The starting design is a 78-residue helical minibinder that sits against its target, a pyridoxamine 5'-phosphate oxidase N-terminal domain-containing protein from Actinomycetes, mainly through its third and fourth helices. All structures and binding outcomes here are computed, not measured.

Target sequence: MTAVIPDSAFGARVRGRLARERVIWLTTVGADGTPQPNPVWFLWEGGDSLLIYNRANARRLAHLRRGPQVSLHFDTDGAGGDVVVFKGEARILEGHLLAGGVPGYIGKYRDQIAGWGVEKFEQDYPIAMRVRLISLRGF

Starting binder: MSELEERFRKVKAAFEKGELTEDQAQQRLSSIVKALGQNPKDPDNRKALRAILEFAREVPGDSIADMIMIRVLEILAQ

Co-folded model of the target and the binder:
Amino acid sequence: MTAVIPDSAFGARVRGRLARERVIWLTTVGADGTPQPNPVWFLWEGGDSLLIYNRANARRLAHLRRGPQVSLHFDTDGAGGDVVVFKGEARILEGHLLAGGVPGYIGKYRDQIAGWGVEKFEQDYPIAMRVRLISLRGF
Amino acid sequence: MSELEERFRKVKAAFEKGELTEDQAQQRLSSIVKALGQNPKDPDNRKALRAILEFAREVPGDSIADMIMIRVLEILAQ
Repeated sequence: MTAVIPDSAFGARVRGRLARERVIWLTTVGADGTPQPNPVWFLWEGGDSLLIYNRANARRLAHLRRGPQVSLHFDTDGAGGDVVVFKGEARILEGHLLAGGVPGYIGKYRDQIAGWGVEKFEQDYPIAMRVRLISLRGF
Repeated sequence: MSELEERFRKVKAAFEKGELTEDQAQQRLSSIVKALGQNPKDPDNRKALRAILEFAREVPGDSIADMIMIRVLEILAQ
């Protein structure tokens, strides 16, 4: 099995962006077939796994009931370079820890959550979603 | 109450009365949040940002929740 993120200079840049970037665009497909991109926080869990927390009333949760296929991408450099685009499959996790129980997630977003508090963030974003990365395009 | 907080309250009221679409409300809130972010440590601005955050928590629709909440939390972290 070939890893989604290659063992190359490009792959190293992609791993760096997954580790450092706070926001990625998650695109789900609405009931009418319209792609719906939204910026989201995420934690790269290593390998091909991203962890995303969602509001209980987020429309994208209903989109996933029709099918798990998603696209994810980072911003480019503004001139069409530094392109990173994933195909992925998303699933809602039942019984998964709230964000406060995931040290990597809280560590990544500590400054942003501090003023509001971990407990309030957990109340606001209680629904865990895991995205399995299927393929990568870019340069 | 500051001028920017008053502007937020008017947008909130108009949205709750059905006078604005979600996209119209999101764009007006984004303008207010941008202005508040010019002085992120100002206590009045931080109060307004927290009021906006509270509203965004309750509104359905990913565009308000994701775009506004993420930006407000980033400003409040400064």

Binder helix 4 lays M67, I70 and L73 across a nonpolar surface formed by the target's P39, V40, W41 and W116. From helix 3, L53 and R57 also reach target W116. Around this center, the binder's acidic E22, D66 and E74 form salt bridges with target R59, R60 and R22, respectively. Each round edits the template, meaning the best design so far.

## Round 1: L73F

In simulations of the complex, the L73F variant is predicted to bind more favorably than the starting design. On helix 4, both leucine and phenylalanine rest against target W41 and W116. The partners are the same, so the larger aromatic ring probably fits the space between the tryptophans better. Binder I70 also gains contact with target P39. L73F enters the template.

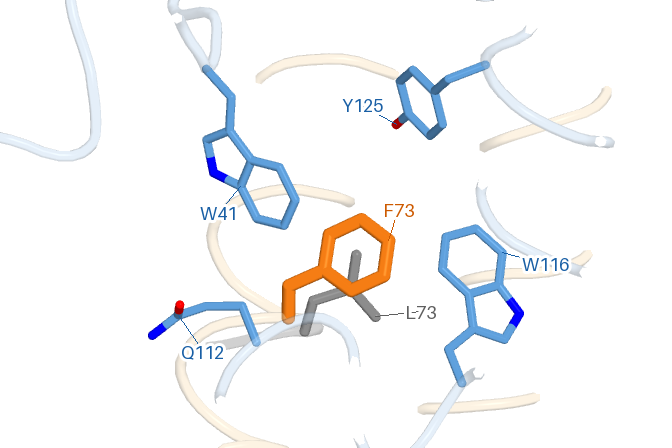
L73F beside target W41, Q112, W116 and Y125, with the old side chain gray, the new one orange and target residues blue. In every panel, a dashed line is a polar contact in that particular model; the discussion ignores those that don't recur across predictions.

## Round 2: E74M

If E74M is made, binding is expected to be poorer. This helix 4 glutamate forms a salt bridge with target R22 and a hydrogen bond with target Q112. Methionine keeps neither and only grazes Q112, which suggests that a long side chain needs a polar tip to be useful here. The template keeps E74.

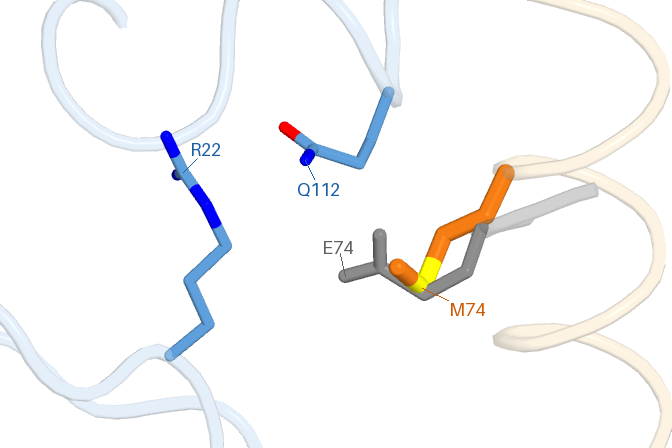
E74M with target R22 and Q112.

## Round 3: L53V

For the L53V variant, the interface is predicted to bind about as well as the template's. Valine is shorter than leucine but still reaches target W116 from helix 3, so the extra length seems dispensable. The edit is not carried forward.

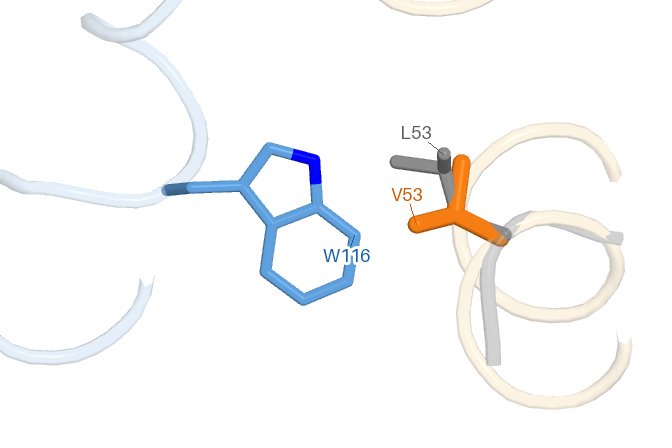
L53V beside target W116.

## Round 4: S63D

S63D, in binder helix 4, leaves predicted binding about where it is. Serine only brushes target N38, and aspartate lies just as lightly against target Q36 and N38. The new charge finds no salt-bridge partner in this pose, and the template is unchanged.

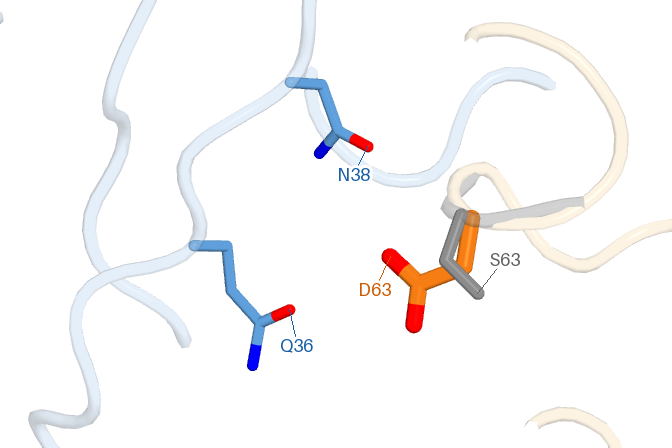
S63D with target Q36 and N38.

## Round 5: M69F

With M69F, the binder is expected to hold the target much as before. Methionine on helix 4 leans on target Y125, and phenylalanine keeps that contact while adding target D124. Touching another residue does not necessarily improve an interface. M69 stays.

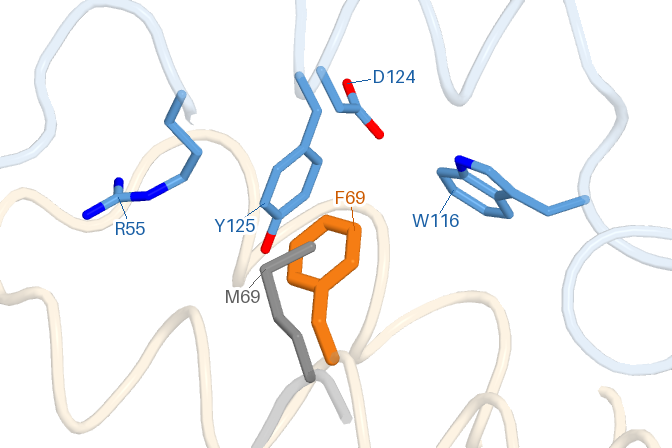
M69F among target R55, W116, D124 and Y125.

## Round 6: P60Q, D62Y and E74L

In simulations, the variant combining P60Q, D62Y and E74L is predicted to bind far less favorably than the template. It cannot be placed reliably on the target, so only the old contacts offer clues.

Binder P60, in a loop, hydrogen-bonds through its backbone to target R59. D62, on helix 4, forms salt bridges with target R55 and R60 and hydrogen bonds with the target backbone, while E74 pairs with target R22. Removing two acids that face arginines is a plausible cause, though no edit can be blamed alone. All three are dropped.

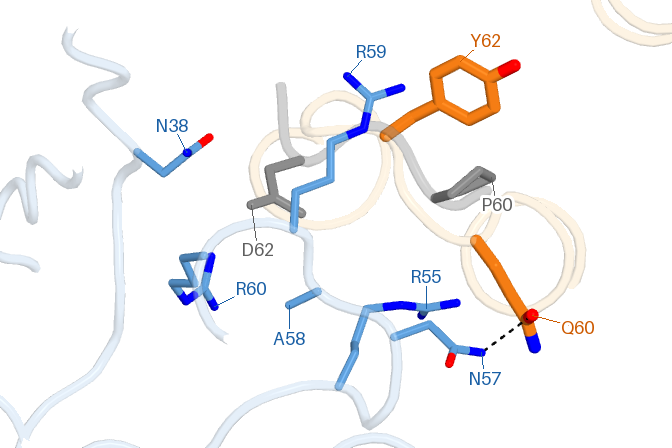
D62Y and P60Q with target N38, R55, N57, A58, R59 and R60.

## Round 7: E54P, P60D and M69Y

If E54P, P60D and M69Y are made together, predicted binding is much poorer. The new D60 forms a salt bridge with target R59, and Y69 a hydrogen bond with target D124. However, position 54 loses its salt bridge to target K120, and binder D62 trades target R60 for R59. Proline also lacks the backbone hydrogen needed within a helix and may distort helix 3. These effects cannot be separated, and the template stands.

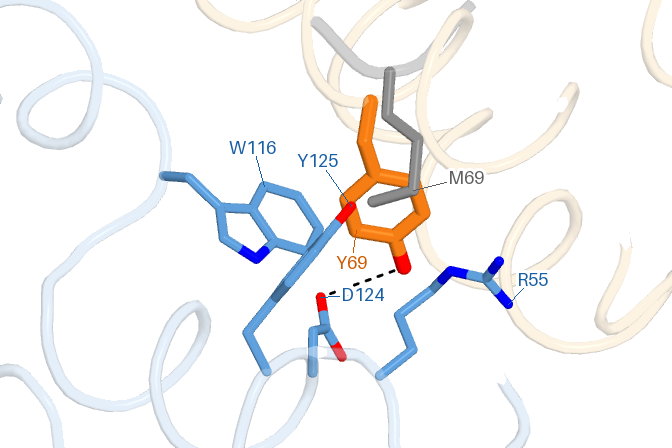
M69Y with target R55, W116, D124 and Y125.

## Round 8: D66W

For the D66W variant, the modelled interface binds far worse. The helix 4 aspartate lies against target N38 and P39 and pairs with target R60. Tryptophan reaches target V40 and Y125 and hydrogen-bonds to the backbone of P39, but R60 loses its salt bridges to both binder positions 66 and 62. The added bulk apparently cannot make up for that. D66 is retained.

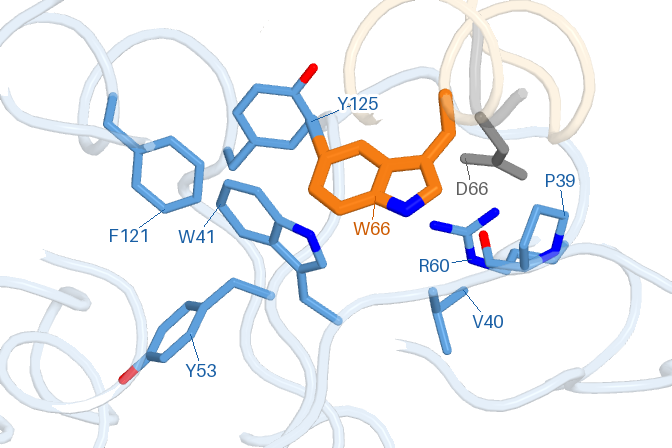
D66W amid target P39, V40, W41, Y53, R60, F121 and Y125.

## Round 9: I70Y

I70Y, on the nonpolar face of helix 4, weakens predicted binding. Isoleucine covers target P39, V40 and W41. Tyrosine keeps the last two but gives up P39 and extends to target Y125. A large ring with a polar tip may fit this spot less well than a compact, branched side chain. The edit is set aside.

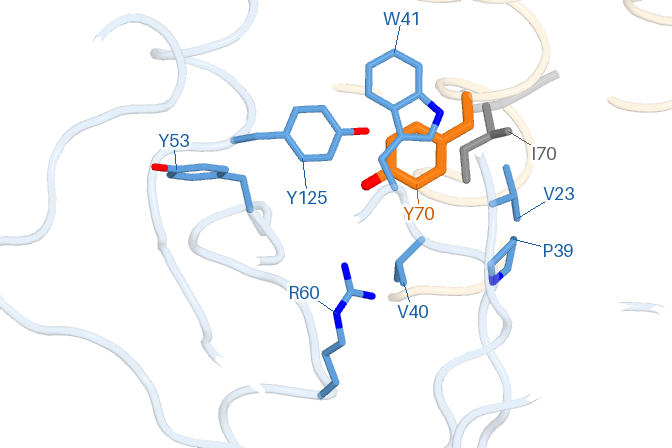
I70Y with target V23, P39, V40, W41, Y53, R60 and Y125.

## Round 10: E58K

With E58K, the binder is predicted to bind about as avidly as before. This helix 3 glutamate hydrogen-bonds to target N57 through its backbone, and lysine only skims target R55 and N57. Neither side chain makes a salt bridge, which may be why reversing the charge matters so little. The template keeps E58.

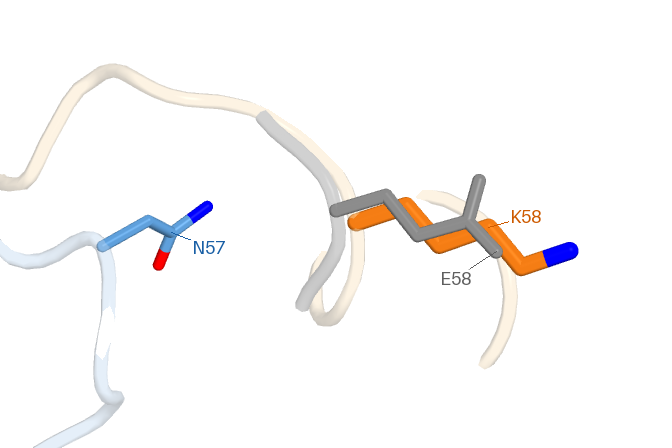
E58K beside target N57.

## Round 11: E54F, G61S and I70V

In the simulated complex, the variant with E54F, G61S and I70V is computed to bind far more favorably than the template. F54 gives up the salt bridge to target K120 for a glancing contact with target W116. Loop residue S61, like the glycine before it, hardly engages the target. V70 keeps target P39 and V40 and exchanges W41 for V23.

Elsewhere, binder M69 gains target W41 and F121, and the backbone of binder A56 hydrogen-bonds to target R55. The smaller valine may let helix 4 settle against the aromatic surface, but no edit is tested alone, so the credit belongs to the set. All three enter the template.

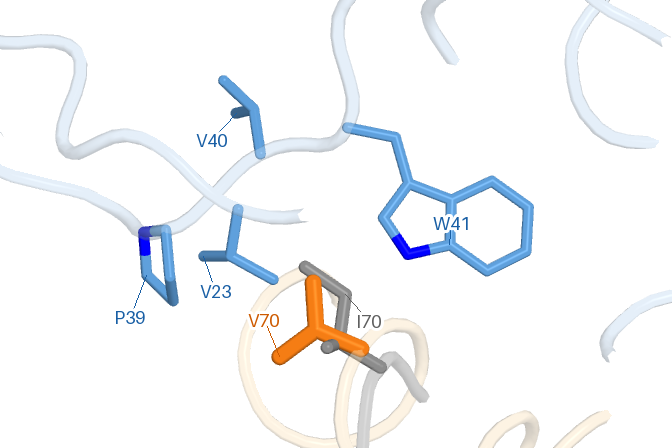
I70V with target V23, P39, V40 and W41.

## Round 12: D62A

If D62A is made, binding is expected to suffer. Alanine touches target N57 and A58 but cannot reproduce the aspartate's salt bridges to target R55 and R60, or its hydrogen bonds to the backbone of target R59 and R60. The binder shifts, suggesting that this acid helps position it. D62 remains.

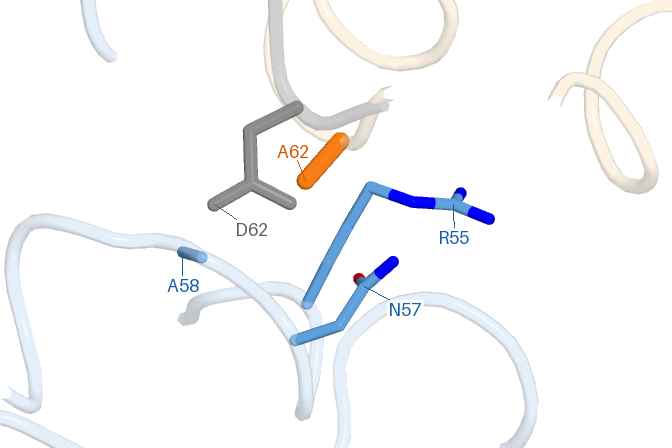
D62A near target R55, N57 and A58, with the old binder laid onto the new pose.

## Round 13: S63D

For S63D on the current template, the interface is computed to bind better. Serine makes a backbone hydrogen bond to target N38. With aspartate the binder moves, and D63 forms a salt bridge with target R59 and hydrogen bonds with that residue's backbone and target Q36. Binder F54 and R57 settle onto target W116 as binder R50 leaves it.

The same edit makes little difference in round 4, so its value appears to depend on the edits from round 11. S63D joins the template.

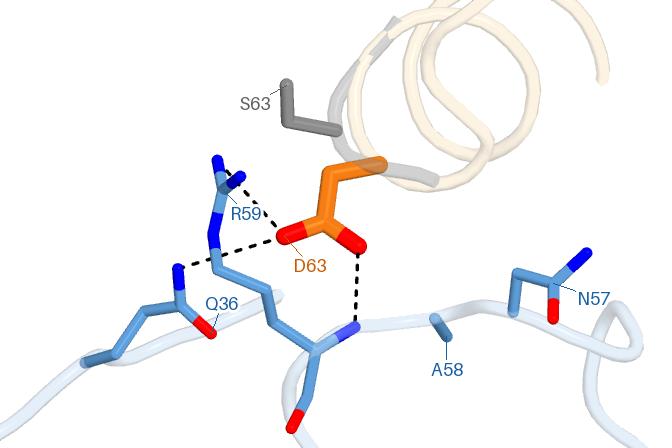
S63D near target Q36, N57, A58 and R59, with the old binder laid onto the new pose.

## Round 14: D62P

D62P, near the start of helix 4, greatly weakens predicted binding. In the template's pose, D62 pairs with target R55 and hydrogen-bonds to the backbone of target N57. Proline rests against target N57, A58 and R59 but makes neither bond. Like alanine it removes the charge, and its rigid ring may add a backbone penalty. The edit is discarded.

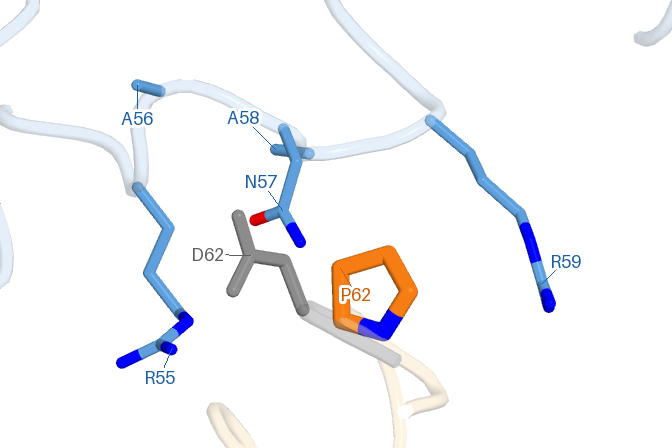
D62P with target R55, A56, N57, A58 and R59.

## Round 15: F73Y

With F73Y, the binder is expected to bind less avidly. F73 now nestles among target W41, Q112, I113, W116 and F121. Tyrosine adds a hydrogen bond to W116 but loses I113, and binder M69 comes away from W116. Fitting a hydroxyl into this largely nonpolar pocket probably costs more than the bond returns. F73 stays.

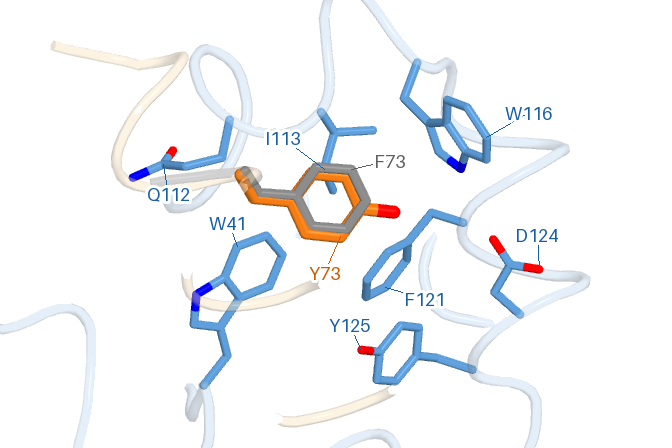
F73Y among target W41, Q112, I113, W116, F121, D124 and Y125.

## Round 16: E22D

In simulations, the E22D variant is predicted to bind much less favorably than the template. Both acids form a salt bridge from helix 2 to target R59, but aspartate is one carbon shorter. The pose changes: binder R57 leaves target W116 and approaches the similarly charged target K120, while binder D62 loses its hydrogen bond to target N57. Keeping the bridge with a shorter reach may pull other contacts out of place. The template keeps E22.

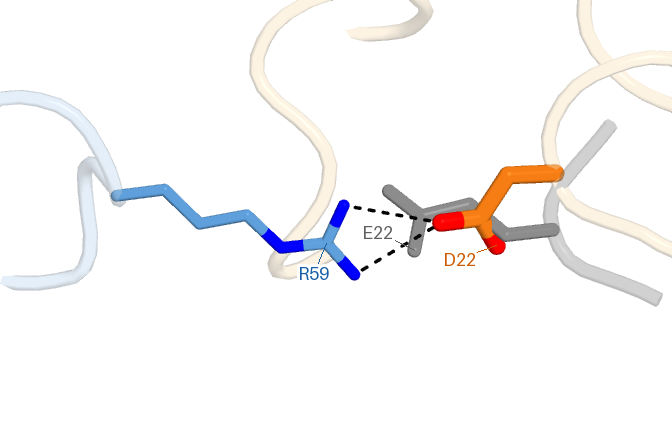
E22D beside target R59.

## Round 17: D63A

If D63A is made, binding is predicted to be poorer. Alanine loses the bonds to target Q36 and R59 and makes only faint contact with target N38. The binder shifts, and its R57 loses contacts with target R55 and W116. This supports the reading that D63 steadies the template's pose, and the aspartate is kept.

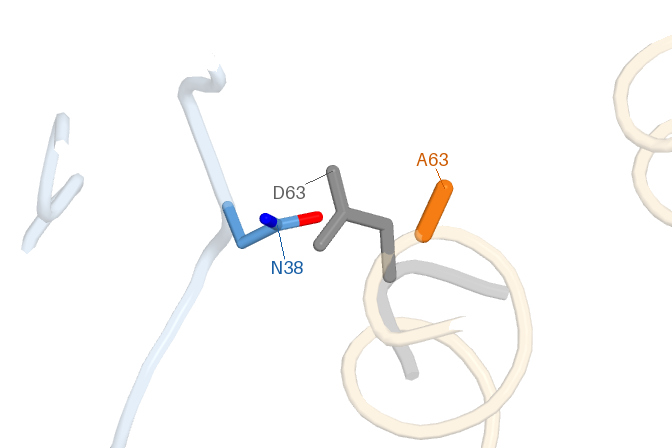
D63A near target N38, with the old binder laid onto the new pose.

## What the target wants

The best design is the template from round 13, carrying E54F, G61S, S63D, I70V and L73F. It is predicted to bind far better than the starting design, and its interface is modelled with confidence.

Final binder: MSELEERFRKVKAAFEKGELTEDQAQQRLSSIVKALGQNPKDPDNRKALRAILFFAREVPSDDIADMIMVRVFEILAQ

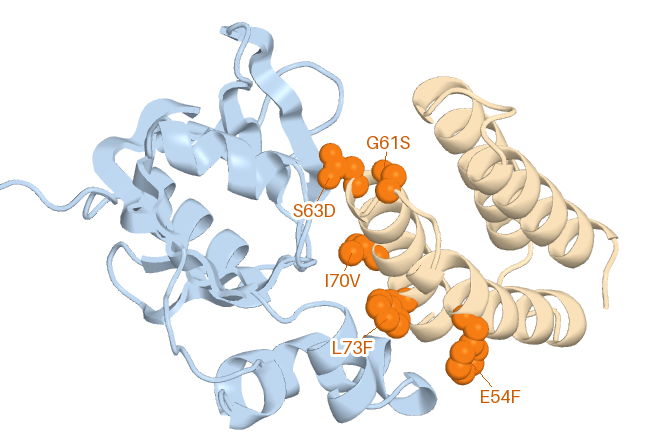
The final complex, with the target pale blue, the binder pale orange and side chains that differ from the start as orange spheres.

The predictions favor a nonpolar center bordered by acids. At the center, binder position 73 does better with phenylalanine than with leucine or tyrosine against target W41 and W116. Position 70 suits a compact, branched residue over tyrosine. Binder L53, F54, R57 and M69 also cover target W116, though F54, like S61 and V70, is supported only as part of a set. On an earlier template, valine at 53, lysine at 58 and phenylalanine at 69 are all tolerated.

At the border, the predictions favor acids facing the target's arginines: binder D62 with R55, D66 with R60, E74 with R22, and E22 with R59, joined by D63 when the pose allows. They argue against shortening E22, adding a hydroxyl at 73, or trading these acids for nonpolar residues, even ones that make new contacts.